# Reading a nanobody interface on RimM

The target is the 16S rRNA processing protein RimM from Ammoniphilus, possibly a single domain of it: MKIKRPVVVKMILTDQLRTRLKGEYEQTIKQVQIELEQLQFRSKKLLQDSAKQGPEAYRIVQERLQKEEQGRRDKLKRAYDLQNQLDLLPDGREIVHSQVESEVEVKIGDDWDKLINQTEIIIKDGIVVEIRR

The starting binder is a 119-residue nanobody (VHH): QVQLVESGGGLVQPGGSLRLSCAASGFTVSSRYMYWVRQAPGKGPEWLSHMSPGGGSTKYTDSVKGRFTISRDNAKNTLYLQMNSLKPDDTAVYYCVAEDEYTGLLDYWGQGTQVTVSS

Predicted starting complex, target first:
């Protein structure tokens, strides 16, 4: 039987990675700002339409739109925070970059903790240099 | 709840010394990289020094190397920065910073302690 498990991807901070991450965070910031602009435009129309259906409909739509907006503002704040930290973190430190999934086969007799737990992939300048199990 | 509290700042004459302390709670100072960062008026934050979890590796920015010493007392769960031969350019708010144990990012900051070097 196969199951999926999360695998944490960590990157070793080098000058090359700093340059790459600054660009990635800039693109994230730009994309989220566009999404917020589009959301504001869409929100105005949706709230106007819901107001015609009554105050309960208006409140439901308003709450949902506020959650969408807050999620994007949180993402924006995090991207700015990560940009600022790039100048403070020393070379050689490992930072979590992303999470991927792997498939593992479950068999009778397997050690459950070893099967599920704590696989990390360590990348230096695009090359996998360590897999921690 | 992770908390960092700096102390030991103050006014000192050029050439003087200060010892900053950072009392940690909610985690063990030996469990992650610990940092000293300062911010002078009108400038961005500047990394000064860090210490590895095991304590065997310390590193300093060039402007403080030989004058500042990072250390810790694991029994008191406290990080220190010994600052000698202080200069007016060392005037800043000094922060104790801890990495998040899982992400490696600088997520935990103290409130800071003011150091003023002036005649």
């Amino acid at each position: 039987m196969k199951i999926k498990r999360p695998v944490v991807v960590k990157m070793i901070l080098t000058d090359q990675l700093r340059t790459r991450l600054k660009g990635e965070y800039e693109q994230t910031i730009k994309q989220v700002q566009i999404e917020l602009e589009q959301l504001q435009f869409r929100s105005k129309k949706l709230l106007q339409d819901s107001a015609k259906q009554g105050p309960e409909a208006y409140r439901i739509v308003q709450e949902r739109l506020q959650k969408e907006e807050q999620g994007r503002r949180d993402k924006l704040k995090r991207a700015y925070d990560l940009q600022n930290q790039l100048d403070l973190l020393p070379d050689g430190r490992e930072i979590v970059h992303s999470q991927v999934e792997s498939e593992v086969e479950v068999k009778i007799g397997d050690d459950w903790d070893k099967l599920i737990n704590q696989t990390e992939i360590i990348i230096k300048d695009g090359i996998v240099v360590e897999i921690r199990r | 709840q992770v908390q960092l509290v700096e102390s030991g700042g103050g006014l000192v004459q050029p050439g003087g010394s200060l010892r900053l302390s950072c009392a940690a709670s909610g985690f063990t100072v030996s469990s992650r990289y610990m940092y000293w960062v300062r911010q002078a008026p009108g400038k961005g934050p500047e990394w000064l020094s860090h210490m590895s979890p095991g304590g065997g590796s310390t590193k300093y920015t060039d402007s403080v190397k030989g004058r500042f010493t990072i250390s810790r007392d694991n029994a008191k769960n406290t990080l220190y920065l010994q600052m000698n031969s202080l200069k007016p350019d060392d005037t800043a708010v000094y922060y104790c910073v801890a990495e998040d144990e899982y992400t490696g990012l600088l997520d935990y900051w103290g409130q800071g302690t003011q150091v003023t070097v002036s005649s």

The site runs from a target helix (Leu82, Gln85, Leu88) through a loop (Leu89, Pro90) into a strand (Arg93 to Val96). Initially, the binder's CDR3 lies against the helix and strand, CDR1 and CDR2 meet Pro90 and Arg93, and the framework covers Leu88. Numbering is sequential along each chain, with no antibody scheme applied.

Every structure here, and every gain, loss or tie, is a computational estimate rather than a measurement. Each step edits the parent sequence, meaning the best design so far. Edits always belong to the binder.

## The binder's CDR1 and CDR3

Step 1. True or false: with T28P/D100N, the binder is predicted to bind less well than the parent sequence?

Result: False; predicted binding improves, and both edits carry forward. Neither position 28 in CDR1 nor position 100 in CDR3 touches the target steadily, before or after. Elsewhere, binder Tyr33 gains a hydrogen bond to target Arg93. A stiffer proline or the loss of a negative charge may settle the loops, but this step cannot separate the two.

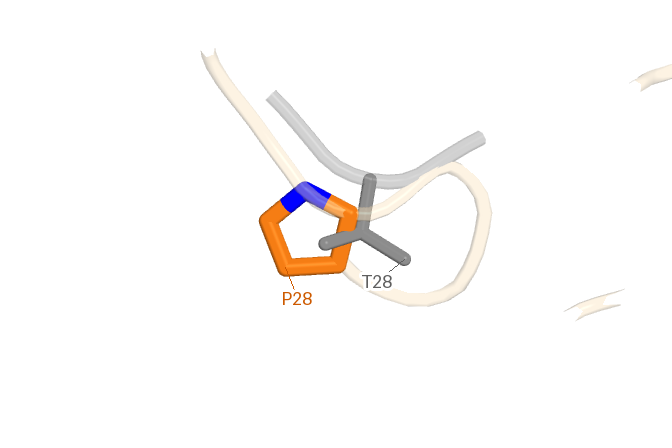
T28P, with no target residue near enough to draw; close-ups show old side chains in gray, new ones in orange and target residues in blue. Only one of the repeated predictions is pictured each time, with dashes for its possible hydrogen bonds; the discussion ignores those that don't recur across predictions.

Step 2. Can you tell whether Y33I/Y102L compromises predicted binding?

Result: It does, severely, and the variant has no dependable placement. In the parent sequence, CDR1's Tyr33 packs against target Arg93 and hydrogen-bonds to it, while CDR3's Tyr102 only grazes target Val96. Isoleucine offers neither a ring nor a hydroxyl, making Y33I the likelier cause, though it is not tested alone.

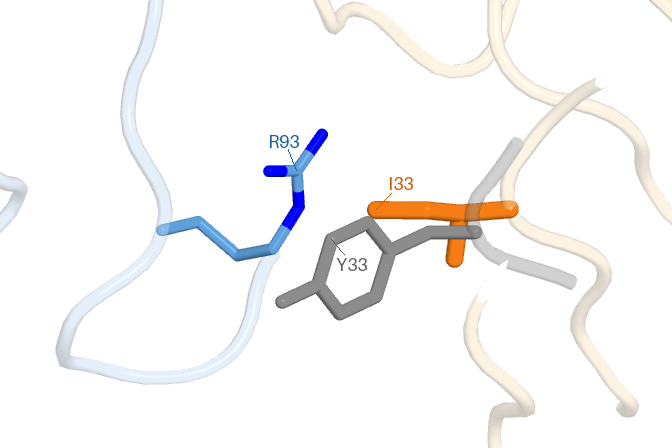
Y33I beside target Arg93.

Step 3. How does E101K/Y102D alter modelled recognition of the target?

Result: Recognition improves, and this becomes the parent sequence. In CDR3, position 101 still makes no steady contact, and Asp102 brushes target Val96 as tyrosine did. Binder His50 now packs against target Arg93. The rearranged charges may shape the loop, but the contacts at the edited positions do not explain the gain.

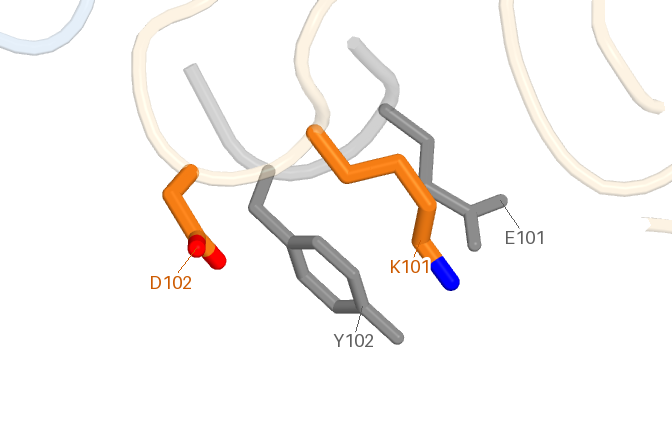
E101K/Y102D, with no target residue within drawing range.

## CDR3 along the target's strand and helix

Step 4. True or false: D102L/T103G is expected to weaken binding?

Result: True, by a wide margin, with no trustworthy bound arrangement. Binder Asp102 hardly meets target Val96, but Thr103 forms a backbone-to-backbone hydrogen bond with it. Glycine may leave that stretch too flexible. Leu102 has now appeared in two unsuccessful pairs, however, so it could also contribute.

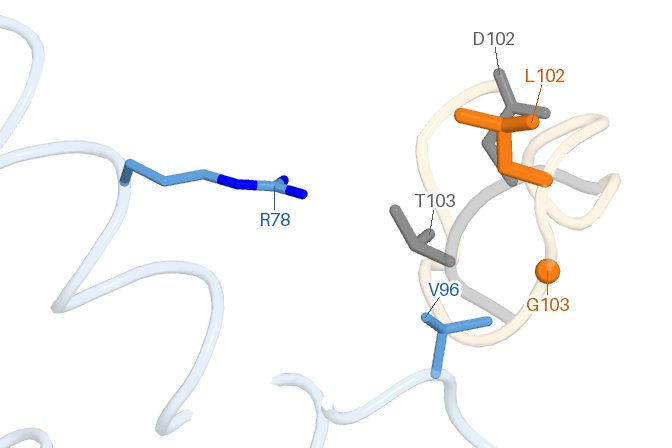
D102L/T103G laid onto the parent's pose, with target Arg78 and Val96.

Step 5. Does G55S/G104L compromise predicted binding?

Result: Yes, greatly, and the binder's position becomes uncertain. Gly55 in CDR2 has no steady contact, whereas Gly104 in CDR3 skims target Leu89, Glu94 and Ile95. Leucine could crowd this close approach or disfavor a backbone shape that glycine allows. An effect of Ser55 cannot be excluded.

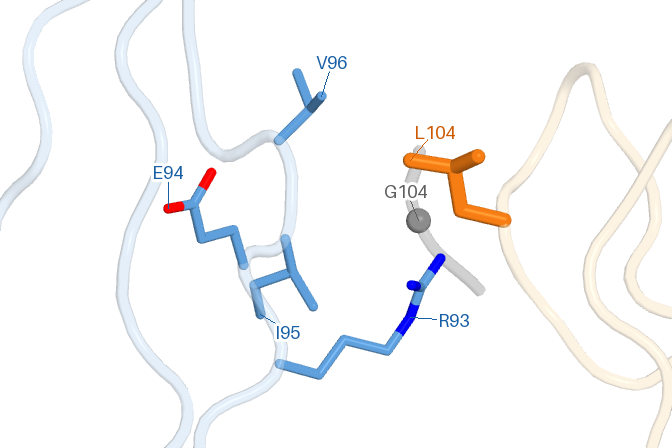
G104L beside target Arg93, Glu94, Ile95 and Val96.

Step 6. What does L105H do to predicted recognition?

Result: Recognition worsens sharply, leaving no reliable model of the complex. CDR3's Leu105 rests against target Gln85 in the parent sequence, and lay against target Leu82 and Ile95 in the starting design. A flat, polar histidine probably suits this largely nonpolar neighborhood less well than leucine.

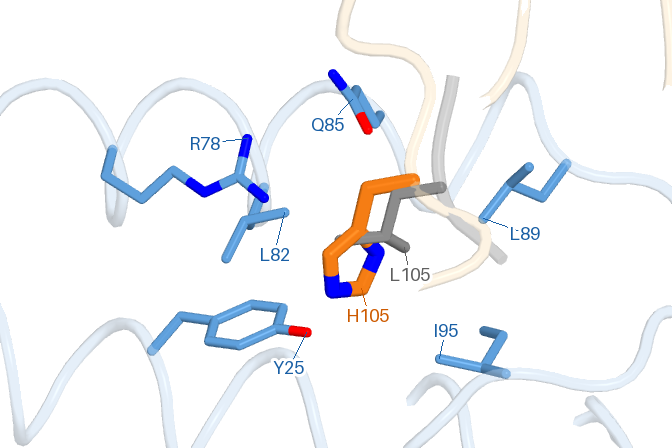
L105H among target Tyr25, Arg78, Leu82, Gln85, Leu89 and Ile95.

Step 7. True or false: with T103L, modelled binding falls below that of the parent sequence?

Result: True, far below, and no convincing placement emerges. Binder Thr103 bonds to target Val96 through its backbone, which leucine also has, so that contact alone does not explain the loss. Threonine branches next to the backbone and favors an extended shape, which may position the bond.

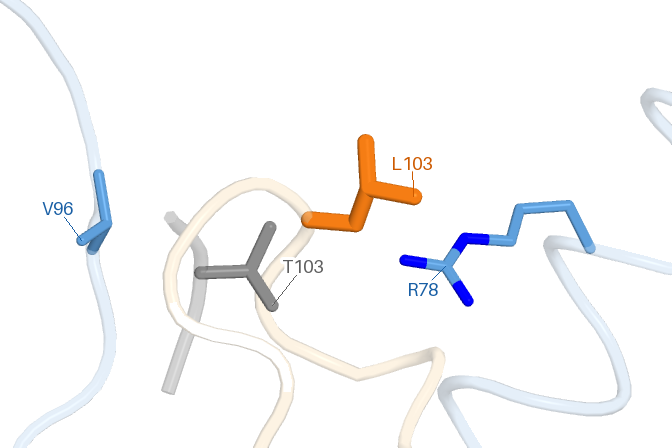
T103L superimposed on the parent's pose, near target Arg78 and Val96.

Step 8. Can you tell whether T103W compromises expected binding?

Result: It does, heavily; the binder again cannot be placed with confidence. Tryptophan puts a large ring system where threonine supported the backbone link to target Val96. Crowding is possible, but like leucine it also lacks threonine's hydroxyl and early branch.

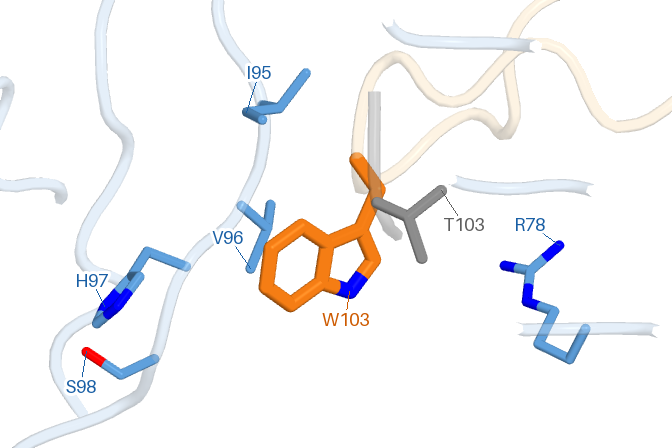
T103W set on the parent's pose, with target Arg78, Ile95, Val96, His97 and Ser98.

## Around the target's Pro90 and Arg93

Step 9. How does H50Y alter modelled recognition?

Result: Recognition improves, and Tyr50 joins the parent sequence. In CDR2, histidine packed against target Arg93; tyrosine keeps that contact and also reaches target Pro90. Aromatic faces sit well against both proline rings and arginine side chains, so the larger ring plausibly covers this patch more fully.

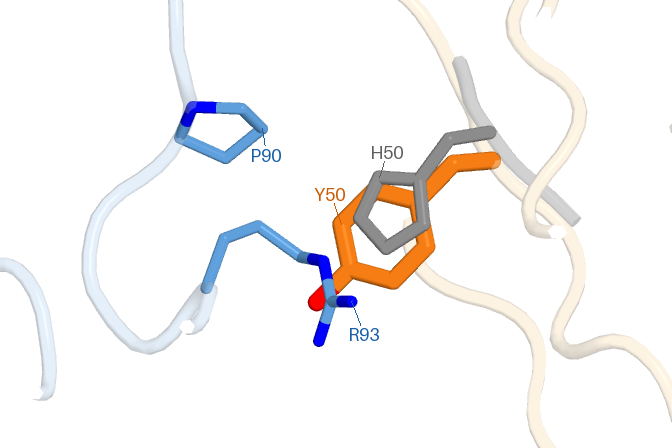
H50Y beside target Pro90 and Arg93.

Step 10. True or false: Y50H/N100D is predicted to reduce binding?

Result: True, drastically, with no well-defined complex. Both edits restore starting residues, removing binder Tyr50's packing on target Pro90 and Arg93 and returning a charge to position 100, which has no steady contact. The variant differs from the step 3 design only by Asp100, suggesting that Asn100 matters indirectly, at least alongside Lys101 and Asp102.

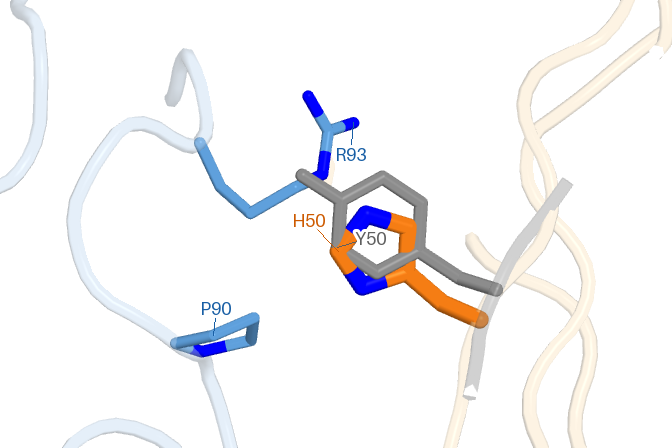
Y50H beside target Pro90 and Arg93.

Step 11. Does Y33T/L106T compromise modelled binding?

Result: Yes, badly, and the bound arrangement is unresolved. Binder Tyr33 packs on and hydrogen-bonds to target Arg93. CDR3's Leu106 covers target Leu88 and Leu89 while its backbone bonds to target Gln85. Threonine is probably too short to replace either side chain, and either edit could account for the drop.

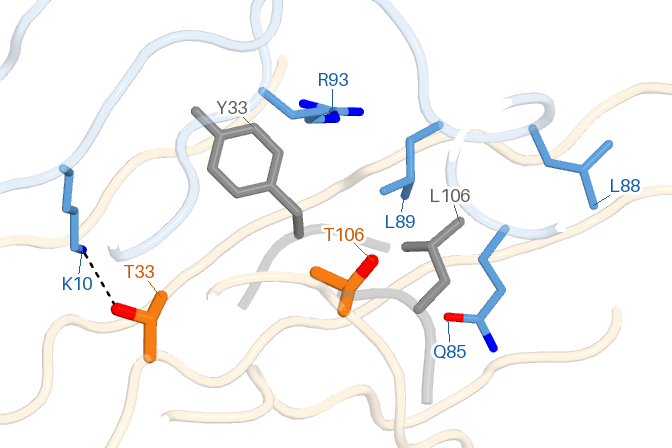
Y33T/L106T with target Lys10, Gln85, Leu88, Leu89 and Arg93.

Step 12. What happens to predicted recognition with Y50R/D102S?

Result: It becomes much worse, with no credible placement. Arginine replaces the binder ring lying on target Pro90 and Arg93, and its positive charge may repel Arg93. Serine also removes the charge from binder position 102, at the fringe of target Val96, so the cause is not isolated.

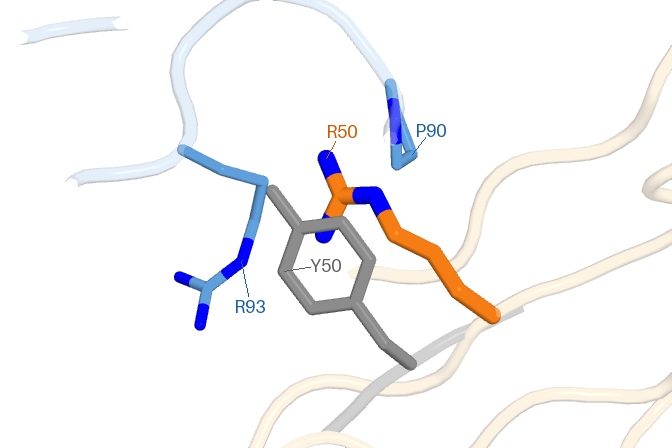
Y50R beside target Pro90 and Arg93.

## The strand edge and neighboring contacts

Step 13. True or false: T103P is expected to leave the binder weaker than the parent sequence?

Result: True, much weaker, and its position is in doubt. Proline has no backbone NH and restricts the chain's shape, either of which could upset the bond between binder Thr103 and target Val96. Since leucine and tryptophan also fare poorly, the position seems to need more than an available backbone.

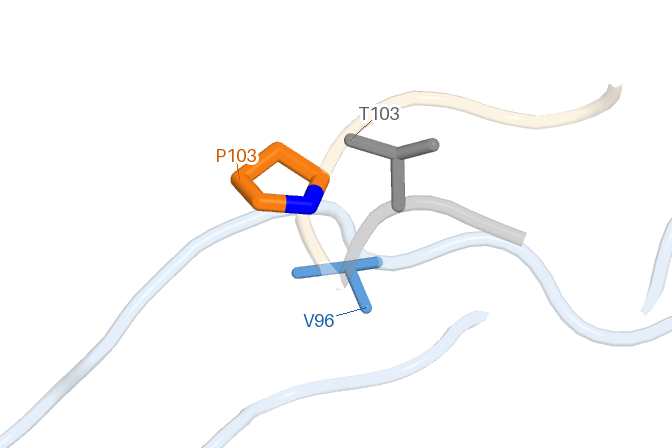
T103P overlaid on the parent's pose, next to target Val96.

Step 14. Can you tell whether Y35F/D102E compromises predicted binding?

Result: No, it stays about the same, and the parent sequence is retained. CDR1's Tyr35 packs on target Pro90 and hydrogen-bonds to target Arg93; phenylalanine loses the bond but packs on both. Binder Glu102 keeps the negative charge and slight contact with target Val96. The ring at 35 appears more important than its hydroxyl, unless the edits offset each other.

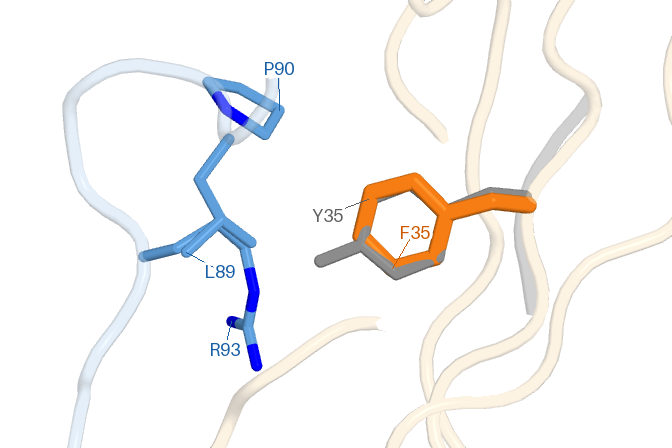
Y35F with target Leu89, Pro90 and Arg93.

Step 15. How does Y33E/D102R change modelled recognition?

Result: Recognition deteriorates greatly, and no dependable complex forms in the model. Glutamate could in principle pair with target Arg93, but it gives up binder Tyr33's ring packing, and binder Glu99 already supplies a salt bridge there. The charge reversal at binder position 102, beside target Val96, may also be responsible.

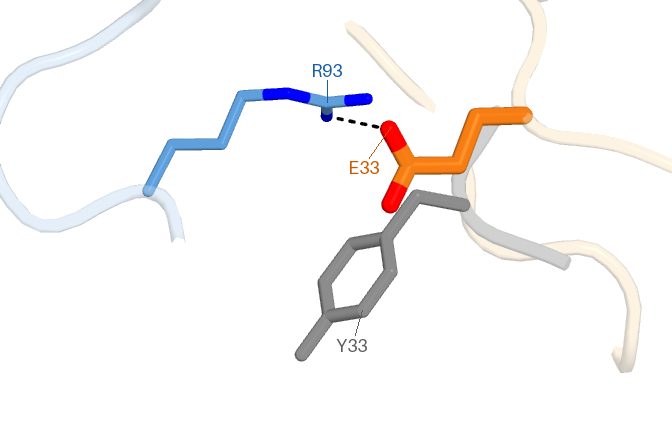
Y33E beside target Arg93.

Step 16. True or false: with Y33E/L105D, predicted binding is lower than the parent sequence's?

Result: True, far lower, again without a reliable placement. The binder loses Tyr33's ring and hydrogen bond at target Arg93, along with Leu105's packing on target Gln85. Charged aspartate may be costly to bury there, consistent with the histidine result, although this pair cannot apportion the loss.

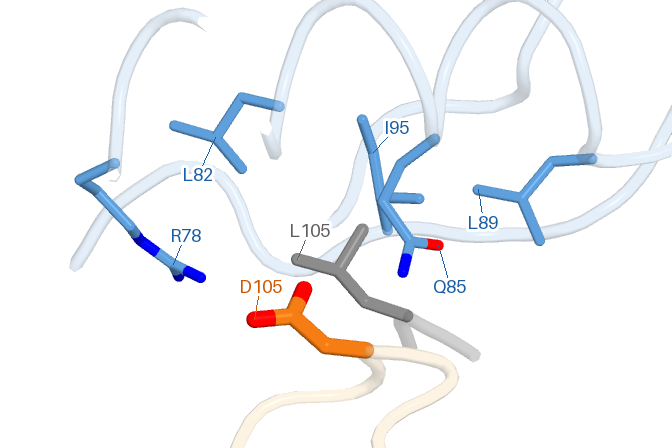
L105D placed on the parent's pose, among target Arg78, Leu82, Gln85, Leu89 and Ile95.

## The whole interface

The best design comes from step 9 and carries T28P/H50Y/D100N/E101K/Y102D. It is predicted to bind far better than the starting design, with moderate confidence in the modelled interface.

Its sequence is: QVQLVESGGGLVQPGGSLRLSCAASGFPVSSRYMYWVRQAPGKGPEWLSYMSPGGGSTKYTDSVKGRFTISRDNAKNTLYLQMNSLKPDDTAVYYCVAENKDTGLLDYWGQGTQVTVSS

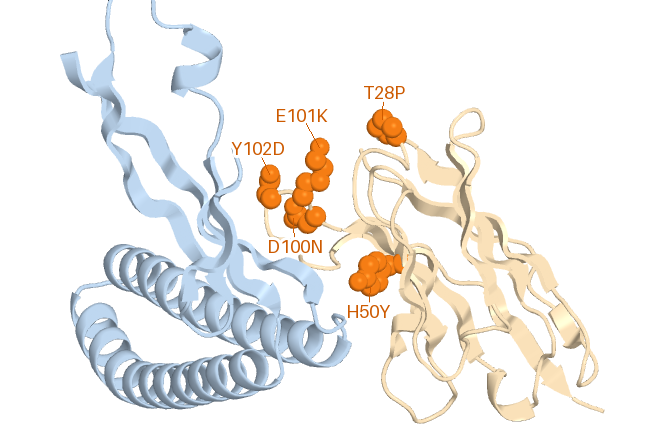
The final complex, with the target pale blue, the binder pale orange and side chains that differ from the start as orange spheres.

At target Pro90 and Arg93, the predictions favor an aromatic cluster: binder Tyr33, Trp47, Tyr50 and either tyrosine or phenylalanine at 35, with Glu99 pairing with the arginine's charge. Tyr50 is the only gain traced to a single edit. Every variant lacking Tyr33 fares much worse, though each carries a second edit.

Along the target strand, they favor binder Thr103 for the backbone bond to Val96 and, less certainly, glycine at 104. Against the target helix and loop, they favor nonpolar side chains: binder Leu105 at Gln85, Leu106 over Leu88 and Leu89, and the untested framework residues Val37, Pro45 and Trp109 around Leu88.

Away from the main contacts, the favored binder has Pro28, Asn100, Lys101 and an acidic residue at 102, although their separate contributions are mostly unresolved. The predictions argue most directly against replacing Thr103 or putting histidine at 105. On the evidence of paired edits, they also discourage removing the rings at 33 and 50, enlarging Gly104, or making Leu105 or Leu106 smaller and more polar.